Nanobody edits on the helix and strand of a DUF4160 protein

The surface that the nanobody covered on its target, a DUF4160 domain-containing protein, had two main parts. One was a helix with small alanine and glycine residues in the middle and charged residues at either end. The other was a strand region near the N terminus, bearing histidine, arginine and tryptophan. All structures and outcomes described here were predicted by a model, and none was measured.

Target sequence: MVTLHRAPAWKIAVYGRDHGVPHFHVEGKGWRCSVSIATLELIIGQPPKDALAAAIGWASDHQADLMRTWRELNP

Starting nanobody: DVQLVESGGGLVQPGGSLRLSCAASGFTSSINLQGWFRQAPGKEREFIGAITWRLDETFYAVSVKGRFTISRDNSKNTLYLQMNSLRPEDTAVYYCAAIVRGVGEGSDGWAYWGQGTLVTVSS

The two are predicted to dock like this:
């Protein structure tokens, strides 16, 4: 697991040994979700919408870093 | 720096409509995402919705989905919130906010805020 960004109430992480399309996680206290790296669409979870919007905003500037990290962890 | 100024608040009857504006100025080319929040007396600030700058993708809180619409006029650097089917629980000070590129570690990025505009929904 690699954490790419931390906010006060949530973080963005990429996990190894994972399945499906390349994705990242947004995780906060008591909640988590998965978001497609390529499309920035929510895959699963019910995150707070402000956290989801801000995480997608950050991810739109960092898709190359997210995809590189995914490939490194999921060869 | 980015400055945000809200306008359009006022008194409206239940079931009515109101359109809020948020004029952005300063270094607006740095904006990545804009959004609306509200705060009712004695409550914590609540996220209403947001729009991404590049993709025009919108996000809405469940409480307002289907009733509120966010749009943007890039030629005027202005964000809008169209509020329909207003209810007394929509009474709040409404704030415009922005996330700029280059969000640092430890931040959610909501760094720029307007002064707020009051919306009162009452008979």
């Amino acid at each position: 697991m690699v954490t790419l960004h931390r906010a006060p109430a949530w973080k963005i992480a990429v996990y190894g040994r994972d399945h499906g399309v390349p994705h990242f996680h947004v995780e906060g206290k008591g909640w988590r979700c998965s978001v497609s790296i390529a499309t920035l669409e929510l895959i699963i979870g019910q995150p707070p919408k402000d956290a989801l919007a801000a995480a997608i905003g950050w991810a739109s500037d960092h898709q190359a870093d997210l995809m590189r990290t995914w490939r490194e962890l999921n060869p | 720096d980015v400055q945000l100024v809200e306008s359009g608040g006022g008194l409206v009857q239940p079931g009515g409509s109101l359109r809020l504006s948020c004029a952005a100025s300063g270094f607006t080319s740095s904006i990545n995402l804009q959004g609306w929040f509200r705060q009712a007396p004695g409550k914590e600030r609540e996220f209403i919705g947001a729009i991404t700058w590049r993709l025009d993708e919108t996000f809405y809180a469940v409480s307002v989905k289907g009733r509120f619409t966010i749009s943007r006029d890039n030629s005027k650097n202005t964000l809008y919130l169209q509020m329909n089917s207003l209810r007394p629980e929509d009474t709040a000070v409404y704030y415009c906010a922005a996330i700029v590129r280059g969000v640092g570690e430890g931040s959610d990025g909501w760094a720029y805020w307007g002064q707020g505009t009051l919306v009162t929904v009452s008979s």

Residues were numbered sequentially along each chain, without an antibody scheme. At the start, the binder's L33, F47, F59 and I99 lay against the target helix between K49 and I56, and its N32 hydrogen bonded to target G57 and D61. Binder positions 105 to 108, in CDR3, met target H5, R6 and W10. Each step edited the best design so far, called the current lead.

The first step changed E to P at position 105 of the binder. The glutamate had rested against target R6, forming a salt bridge with its side chain and a hydrogen bond to its backbone. Predicted affinity decreased, and the edit was dropped. The variant had no reliable binding pose, but proline could supply neither polar interaction and may also have distorted the loop.

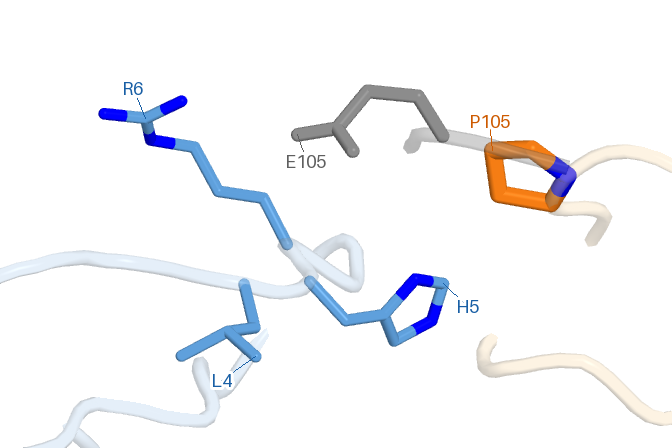
E to P at position 105, overlaid on the earlier pose, with the old side chain in gray, the new one in orange and target L4, H5 and R6 in blue. Only one of the repeated predictions is pictured each time, with dashes for its possible hydrogen bonds; only those that persist from model to model count as bonds in the text.

Next came D to M at position 108, where the binder's aspartate had leaned on target W10. The calculation disfavored this edit and could not place the variant with confidence. Methionine often suits an aromatic neighbor, so the aspartate probably contributed something beyond simple packing.

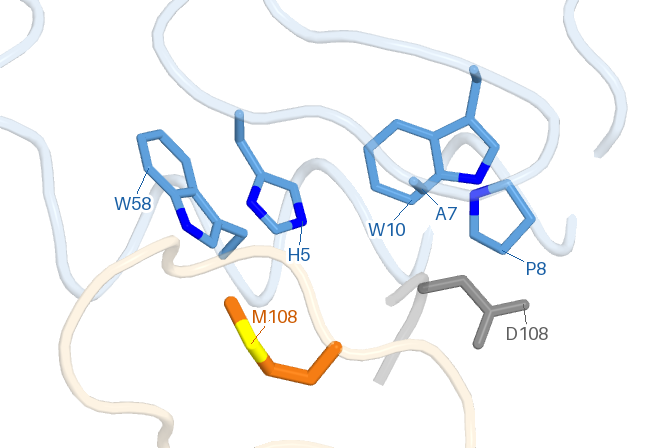
D to M at position 108, overlaid on the earlier pose near target H5, A7, P8, W10 and W58.

In CDR1, L to D at position 33 replaced a leucine that had touched target A53. The variant was expected to be a weaker binder than the current lead. Its position on the target was uncertain, though a likely cost was stripping water from a carboxylate beside an alanine, whose methyl group offers no polar partner.

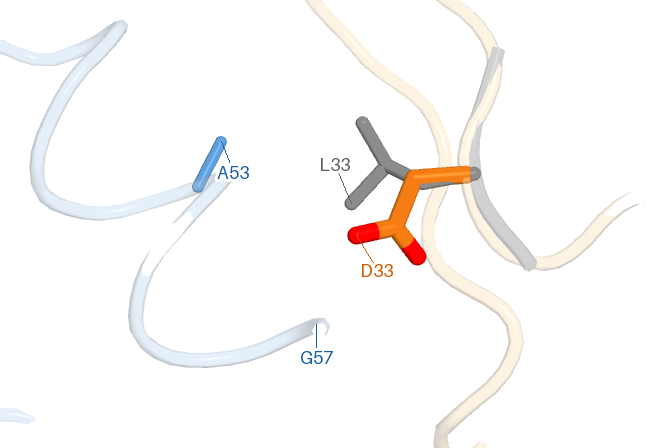
L to D at position 33, superimposed on the earlier pose beside target A53 and G57.

The following step changed R to S at position 101, a CDR3 residue that had only grazed target D61. This design was predicted to bind worse, and no dependable pose emerged. Even without close contact, the arginine's positive charge may have helped draw the loop toward the acidic end of the helix.

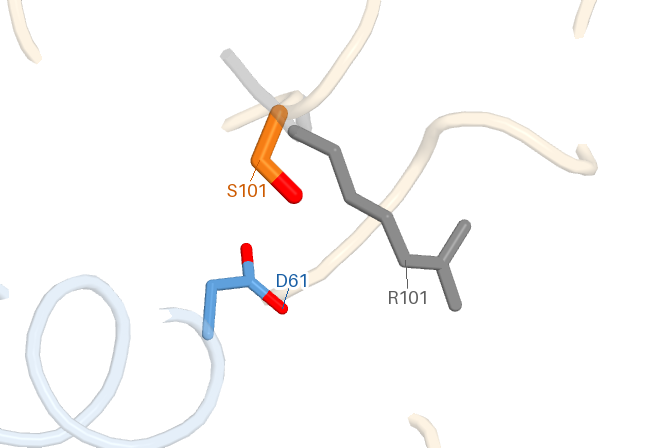
R to S at position 101, overlaid on the earlier pose with target D61.

D to Y at position 108 put an aromatic ring in place of the aspartate beside target W10. Predicted affinity decreased relative to the current lead. The model was too uncertain to support any stacking between the rings, and tyrosine may have been too bulky for this part of the loop.

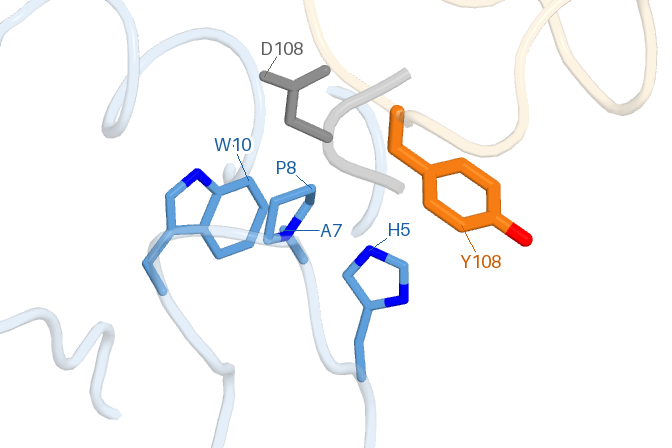
D to Y at position 108, with target H5, A7, P8 and W10.

E to D at position 105 shortened the side chain that had bonded to target R6 while keeping its charge. The edit was disfavored by the calculation. No trustworthy contacts could be assigned, but the result suggested that reach mattered, since a carboxylate held one methylene closer to the loop might miss the target backbone.

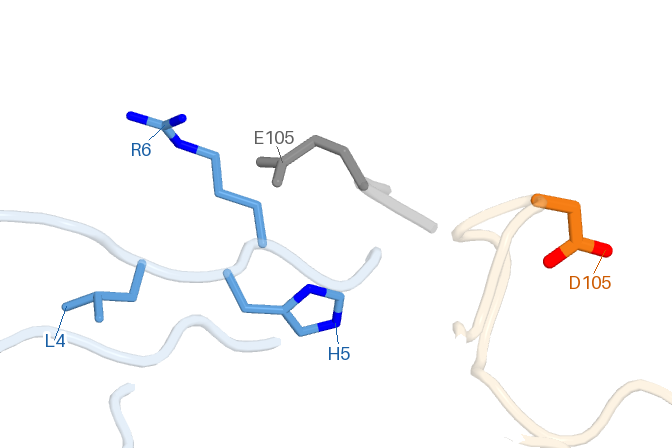
E to D at position 105, superimposed on the earlier pose near target L4, H5 and R6.

Another step changed R to F at position 101, exchanging the arginine at the fringe of target D61 for a large neutral residue. The result was expected to be a weaker binder, and its pose was unresolved. Neither small serine nor bulky phenylalanine had stood in for arginine, which pointed toward a role for the charge.

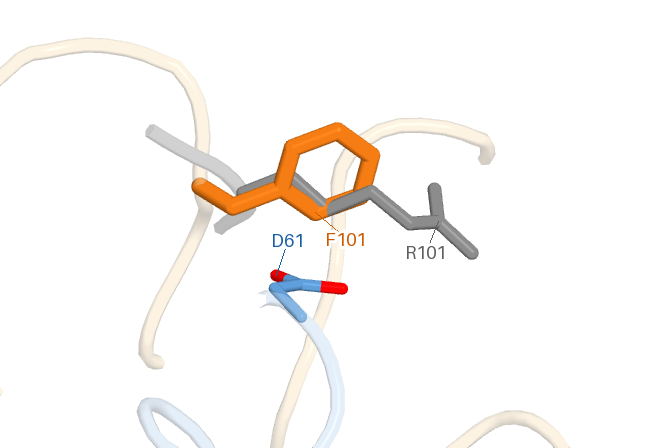
R to F at position 101, overlaid on the earlier pose beside target D61.

With D to S at position 108, the aspartate against target W10 gave way to a small, uncharged polar residue. The variant was predicted to bind worse and could not be positioned reliably. Excess bulk could not explain this case, so the carboxylate itself seemed to matter. The starting design remained the current lead.

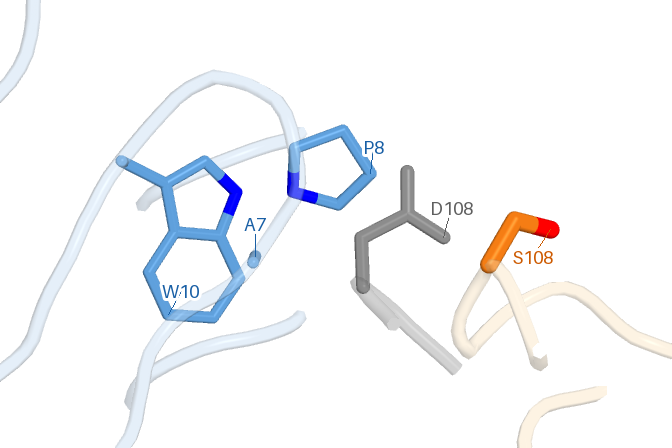
D to S at position 108, superimposed on the earlier pose with target A7, P8 and W10.

Q to M at position 34 altered a CDR1 residue that had made no consistent contact with the target. Predicted affinity increased, and the variant became the current lead. Methionine made no consistent contact either, so the interface did not explain the gain. It may have improved packing within the nanobody and steadied the neighboring L33.

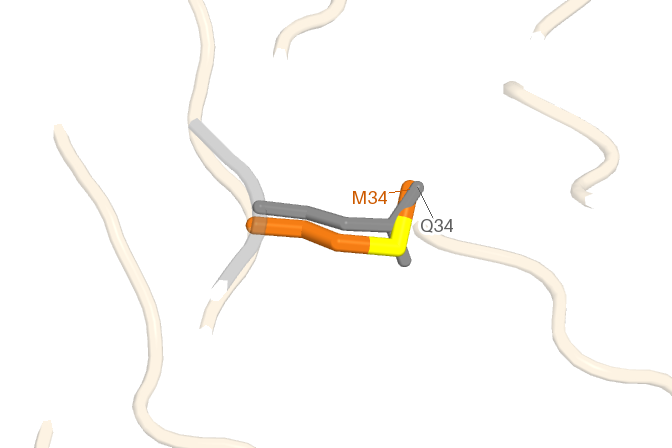
Q to M at position 34, with no target residue near enough to be drawn.

On that background came E to I at position 57 in CDR2, where the glutamate had just brushed target L40 and I56. The calculation favored the edit, and it was carried forward with M34. The new isoleucine packed against target L40, and a branched hydrocarbon plausibly suited this nonpolar patch better than a charge had. Elsewhere, binder L33 gained contact with target G57, and binder F47 with target A53. Binder N32 lost its hydrogen bond to the target G57 backbone, and binder E105 lost its salt bridge to target R6, so the gain may partly have reflected a wider resettling.

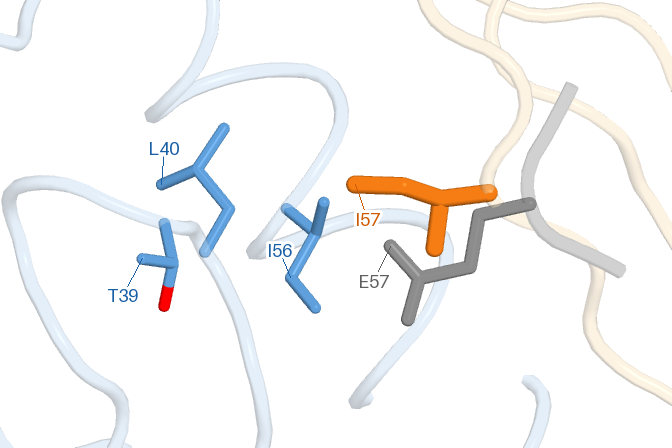
E to I at position 57, with target T39, L40 and I56.

The next step, D to E at position 108, lengthened the acidic side chain that lay on target W10. Predicted affinity decreased sharply, leaving no credible pose. Charge alone was evidently insufficient. Taken with methionine, tyrosine and serine, this suggested a need for a carboxylate on a short side chain, perhaps to hold the shape of CDR3.

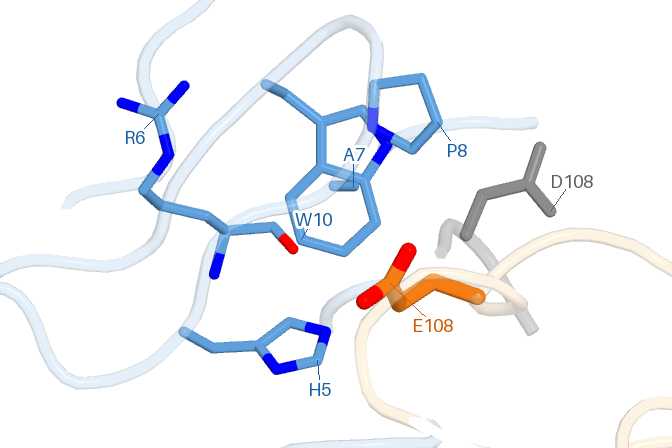
D to E at position 108, with target H5, R6, A7, P8 and W10.

S to G at position 107 removed the side chain of a binder residue whose backbone had hydrogen bonded to target H5. This variant was expected to be a much weaker binder. Glycine kept no lasting contact with the target, and binder L33, F47 and E105 lost their packing against target G57, A53 and R6, respectively. Binder N32 recovered its contacts with target G57 and D61, which did not make up the difference. A more flexible loop may have slipped from the strand.

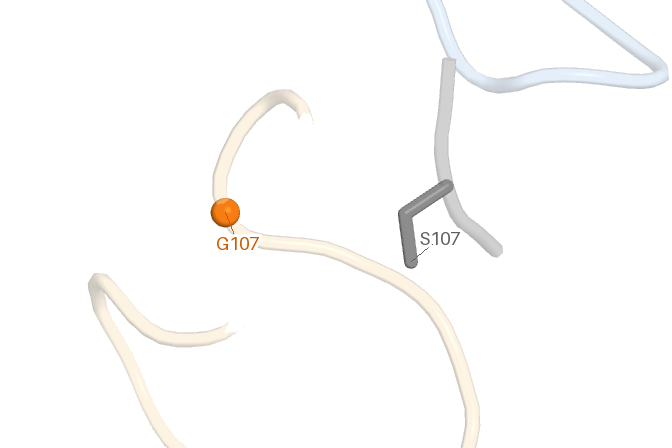
S to G at position 107, with the old binder overlaid on the new pose and no target residue near enough to be drawn.

R to P at position 101 replaced an arginine that, in the current lead, now lay against target D61 and formed a salt bridge with it. The calculation strongly disfavored the edit and gave no reliable placement. Like serine and phenylalanine, proline removed the positive charge, and its ring may also have strained the backbone.

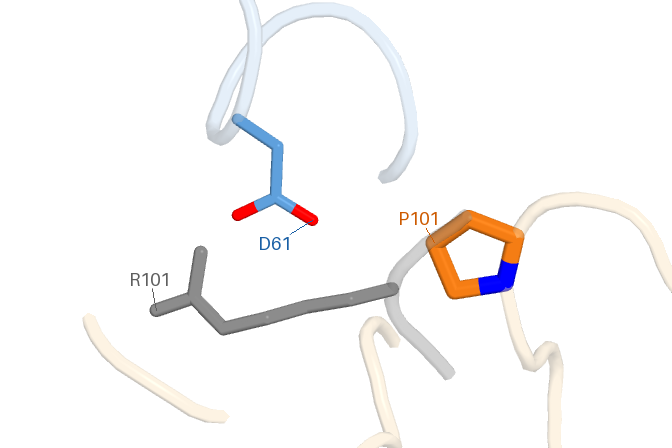
R to P at position 101, with target D61.

E to D at position 105 was then tried on the current lead, whose glutamate still touched target R6 and hydrogen bonded to its backbone. The variant was predicted to bind far worse, with its pose undetermined. Because the salt bridge was already absent, the result supported the idea that glutamate's length mattered for reaching the backbone.

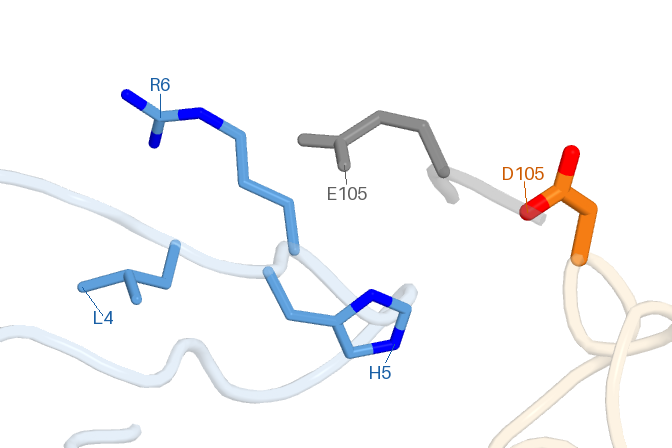
E to D at position 105, overlaid on the earlier pose with target L4, H5 and R6.

L to Y at position 33 enlarged the binder residue that sat on target A53 and G57. Predicted affinity decreased greatly, and no convincing arrangement was found. These small target residues let a partner approach the helix closely, so tyrosine may have wedged the surfaces apart. Together with the aspartate result, this argued for a nonpolar side chain of moderate size.

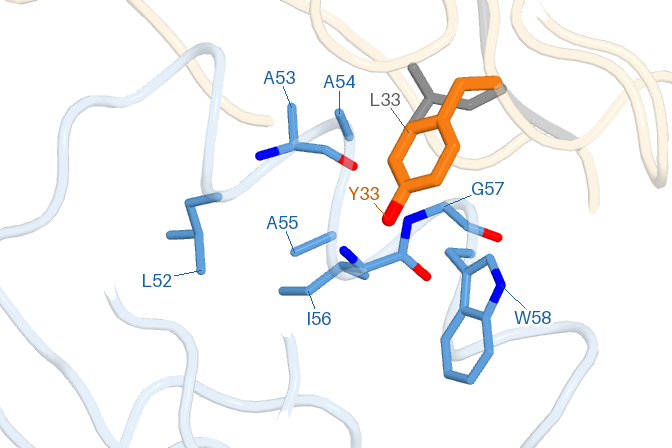
L to Y at position 33, superimposed on the earlier pose along target L52 to W58.

S to H at position 107 placed a ring on the residue whose backbone bonded to target H5. The edit was strongly disfavored by the calculation. Histidine held no stable contact, and the interface shifted as it had with glycine: binder N32 returned to the helix, while binder L33, F47 and E105 each lost packing. Since both a smaller and a larger residue had this effect, serine probably supported a particular loop conformation.

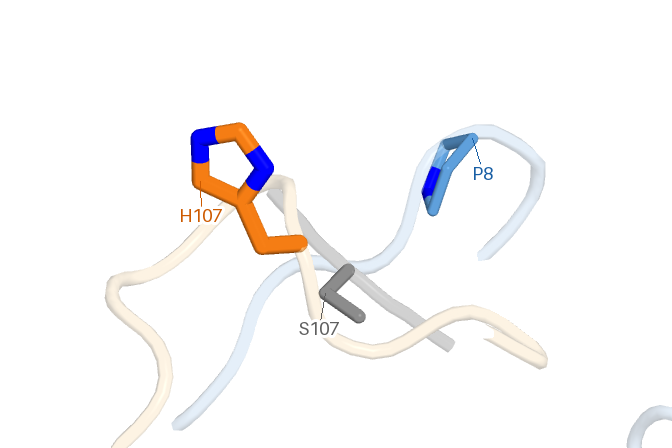
S to H at position 107, with target P8.

G to P at position 104 changed a CDR3 glycine that had made only glancing contact with target H5. This design was predicted to bind better and became the current lead, retaining M34 and I57. Proline touched H5 just as lightly, so new contacts did not account for the gain. By restricting the backbone, it may have held the following residues ready to meet the strand.

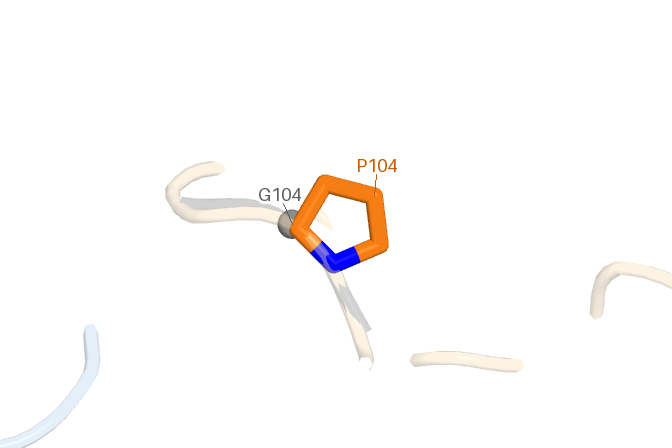
G to P at position 104, with no target residue close enough to appear.

One residue along, E to P at position 105 replaced the glutamate that rested on target R6 and bonded to its backbone. Predicted affinity decreased steeply, and the variant could not be placed with any certainty. Unlike the edit at position 104, this proline removed a hydrogen-bonding side chain, which probably outweighed any benefit of stiffness.

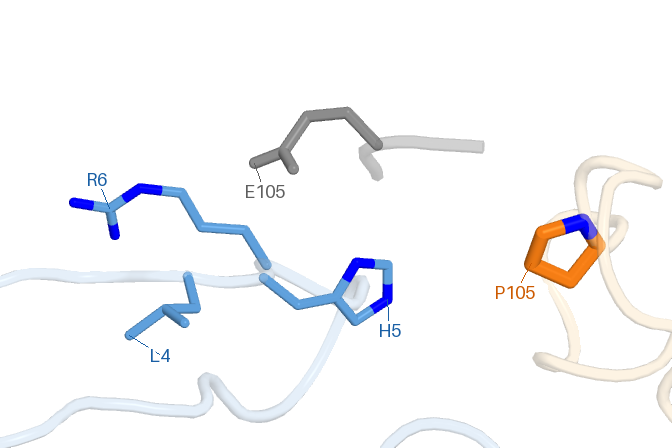
E to P at position 105, superimposed on the earlier pose beside target L4, H5 and R6.

I to D at position 99 introduced a charge where the binder's isoleucine had covered target A54. The variant was expected to be a far weaker binder and was set aside. It had no dependable pose, but the likely problem resembled that at position 33: a carboxylate facing an alanine in place of a nonpolar contact.

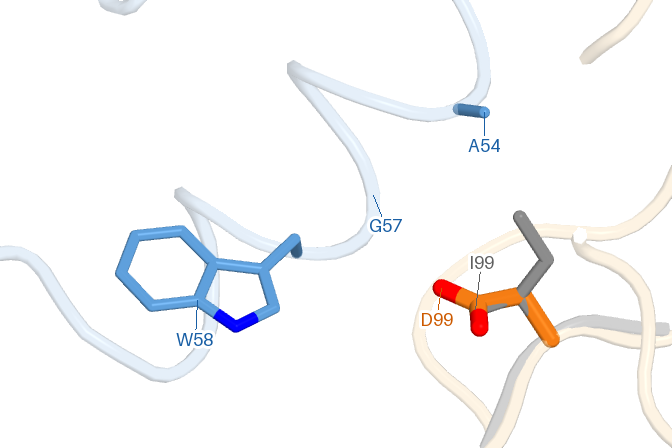
I to D at position 99, overlaid on the earlier pose with target A54, G57 and W58.

The best design overall carried Q to M at position 34, E to I at position 57 and G to P at position 104. It was predicted to bind far better than the start, although confidence in its modelled interface was only moderate.

Final nanobody: DVQLVESGGGLVQPGGSLRLSCAASGFTSSINLMGWFRQAPGKEREFIGAITWRLDITFYAVSVKGRFTISRDNSKNTLYLQMNSLRPEDTAVYYCAAIVRGVPEGSDGWAYWGQGTLVTVSS

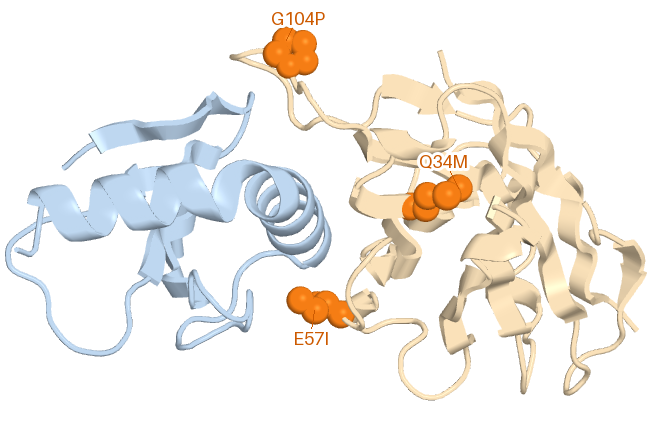
The whole final complex, with the target in pale blue, the binder in pale orange and the side chains that differ from the start as orange spheres.

Along the target helix, the predictions favored nonpolar cover. Binder L33 lay on target A53 and G57, and binder I99 on target A54, while binder I57 extended the cover to L40 in a neighboring target loop. Binder F47 and F59 also met the helix, and V103 met target H5 and W58, although these positions were never varied. At the end of the helix, target D61 was best matched by arginine at binder position 101.

Along the strand, the predictions favored a precisely shaped CDR3. The binder's E105 reached the backbone of target R6, its G106 paired with that same backbone, its S107 bonded to target H5, and its short, acidic D108 lay against target W10. Methionine at binder position 34 and proline at 104 were also favored, presumably through the nanobody's own shape. The edits to avoid were acids facing the helix alanines, a bulky ring at position 33, loss of the positive charge at 101, and replacements at 105, 107 or 108, where even exchanging one acid for the other lowered predicted affinity.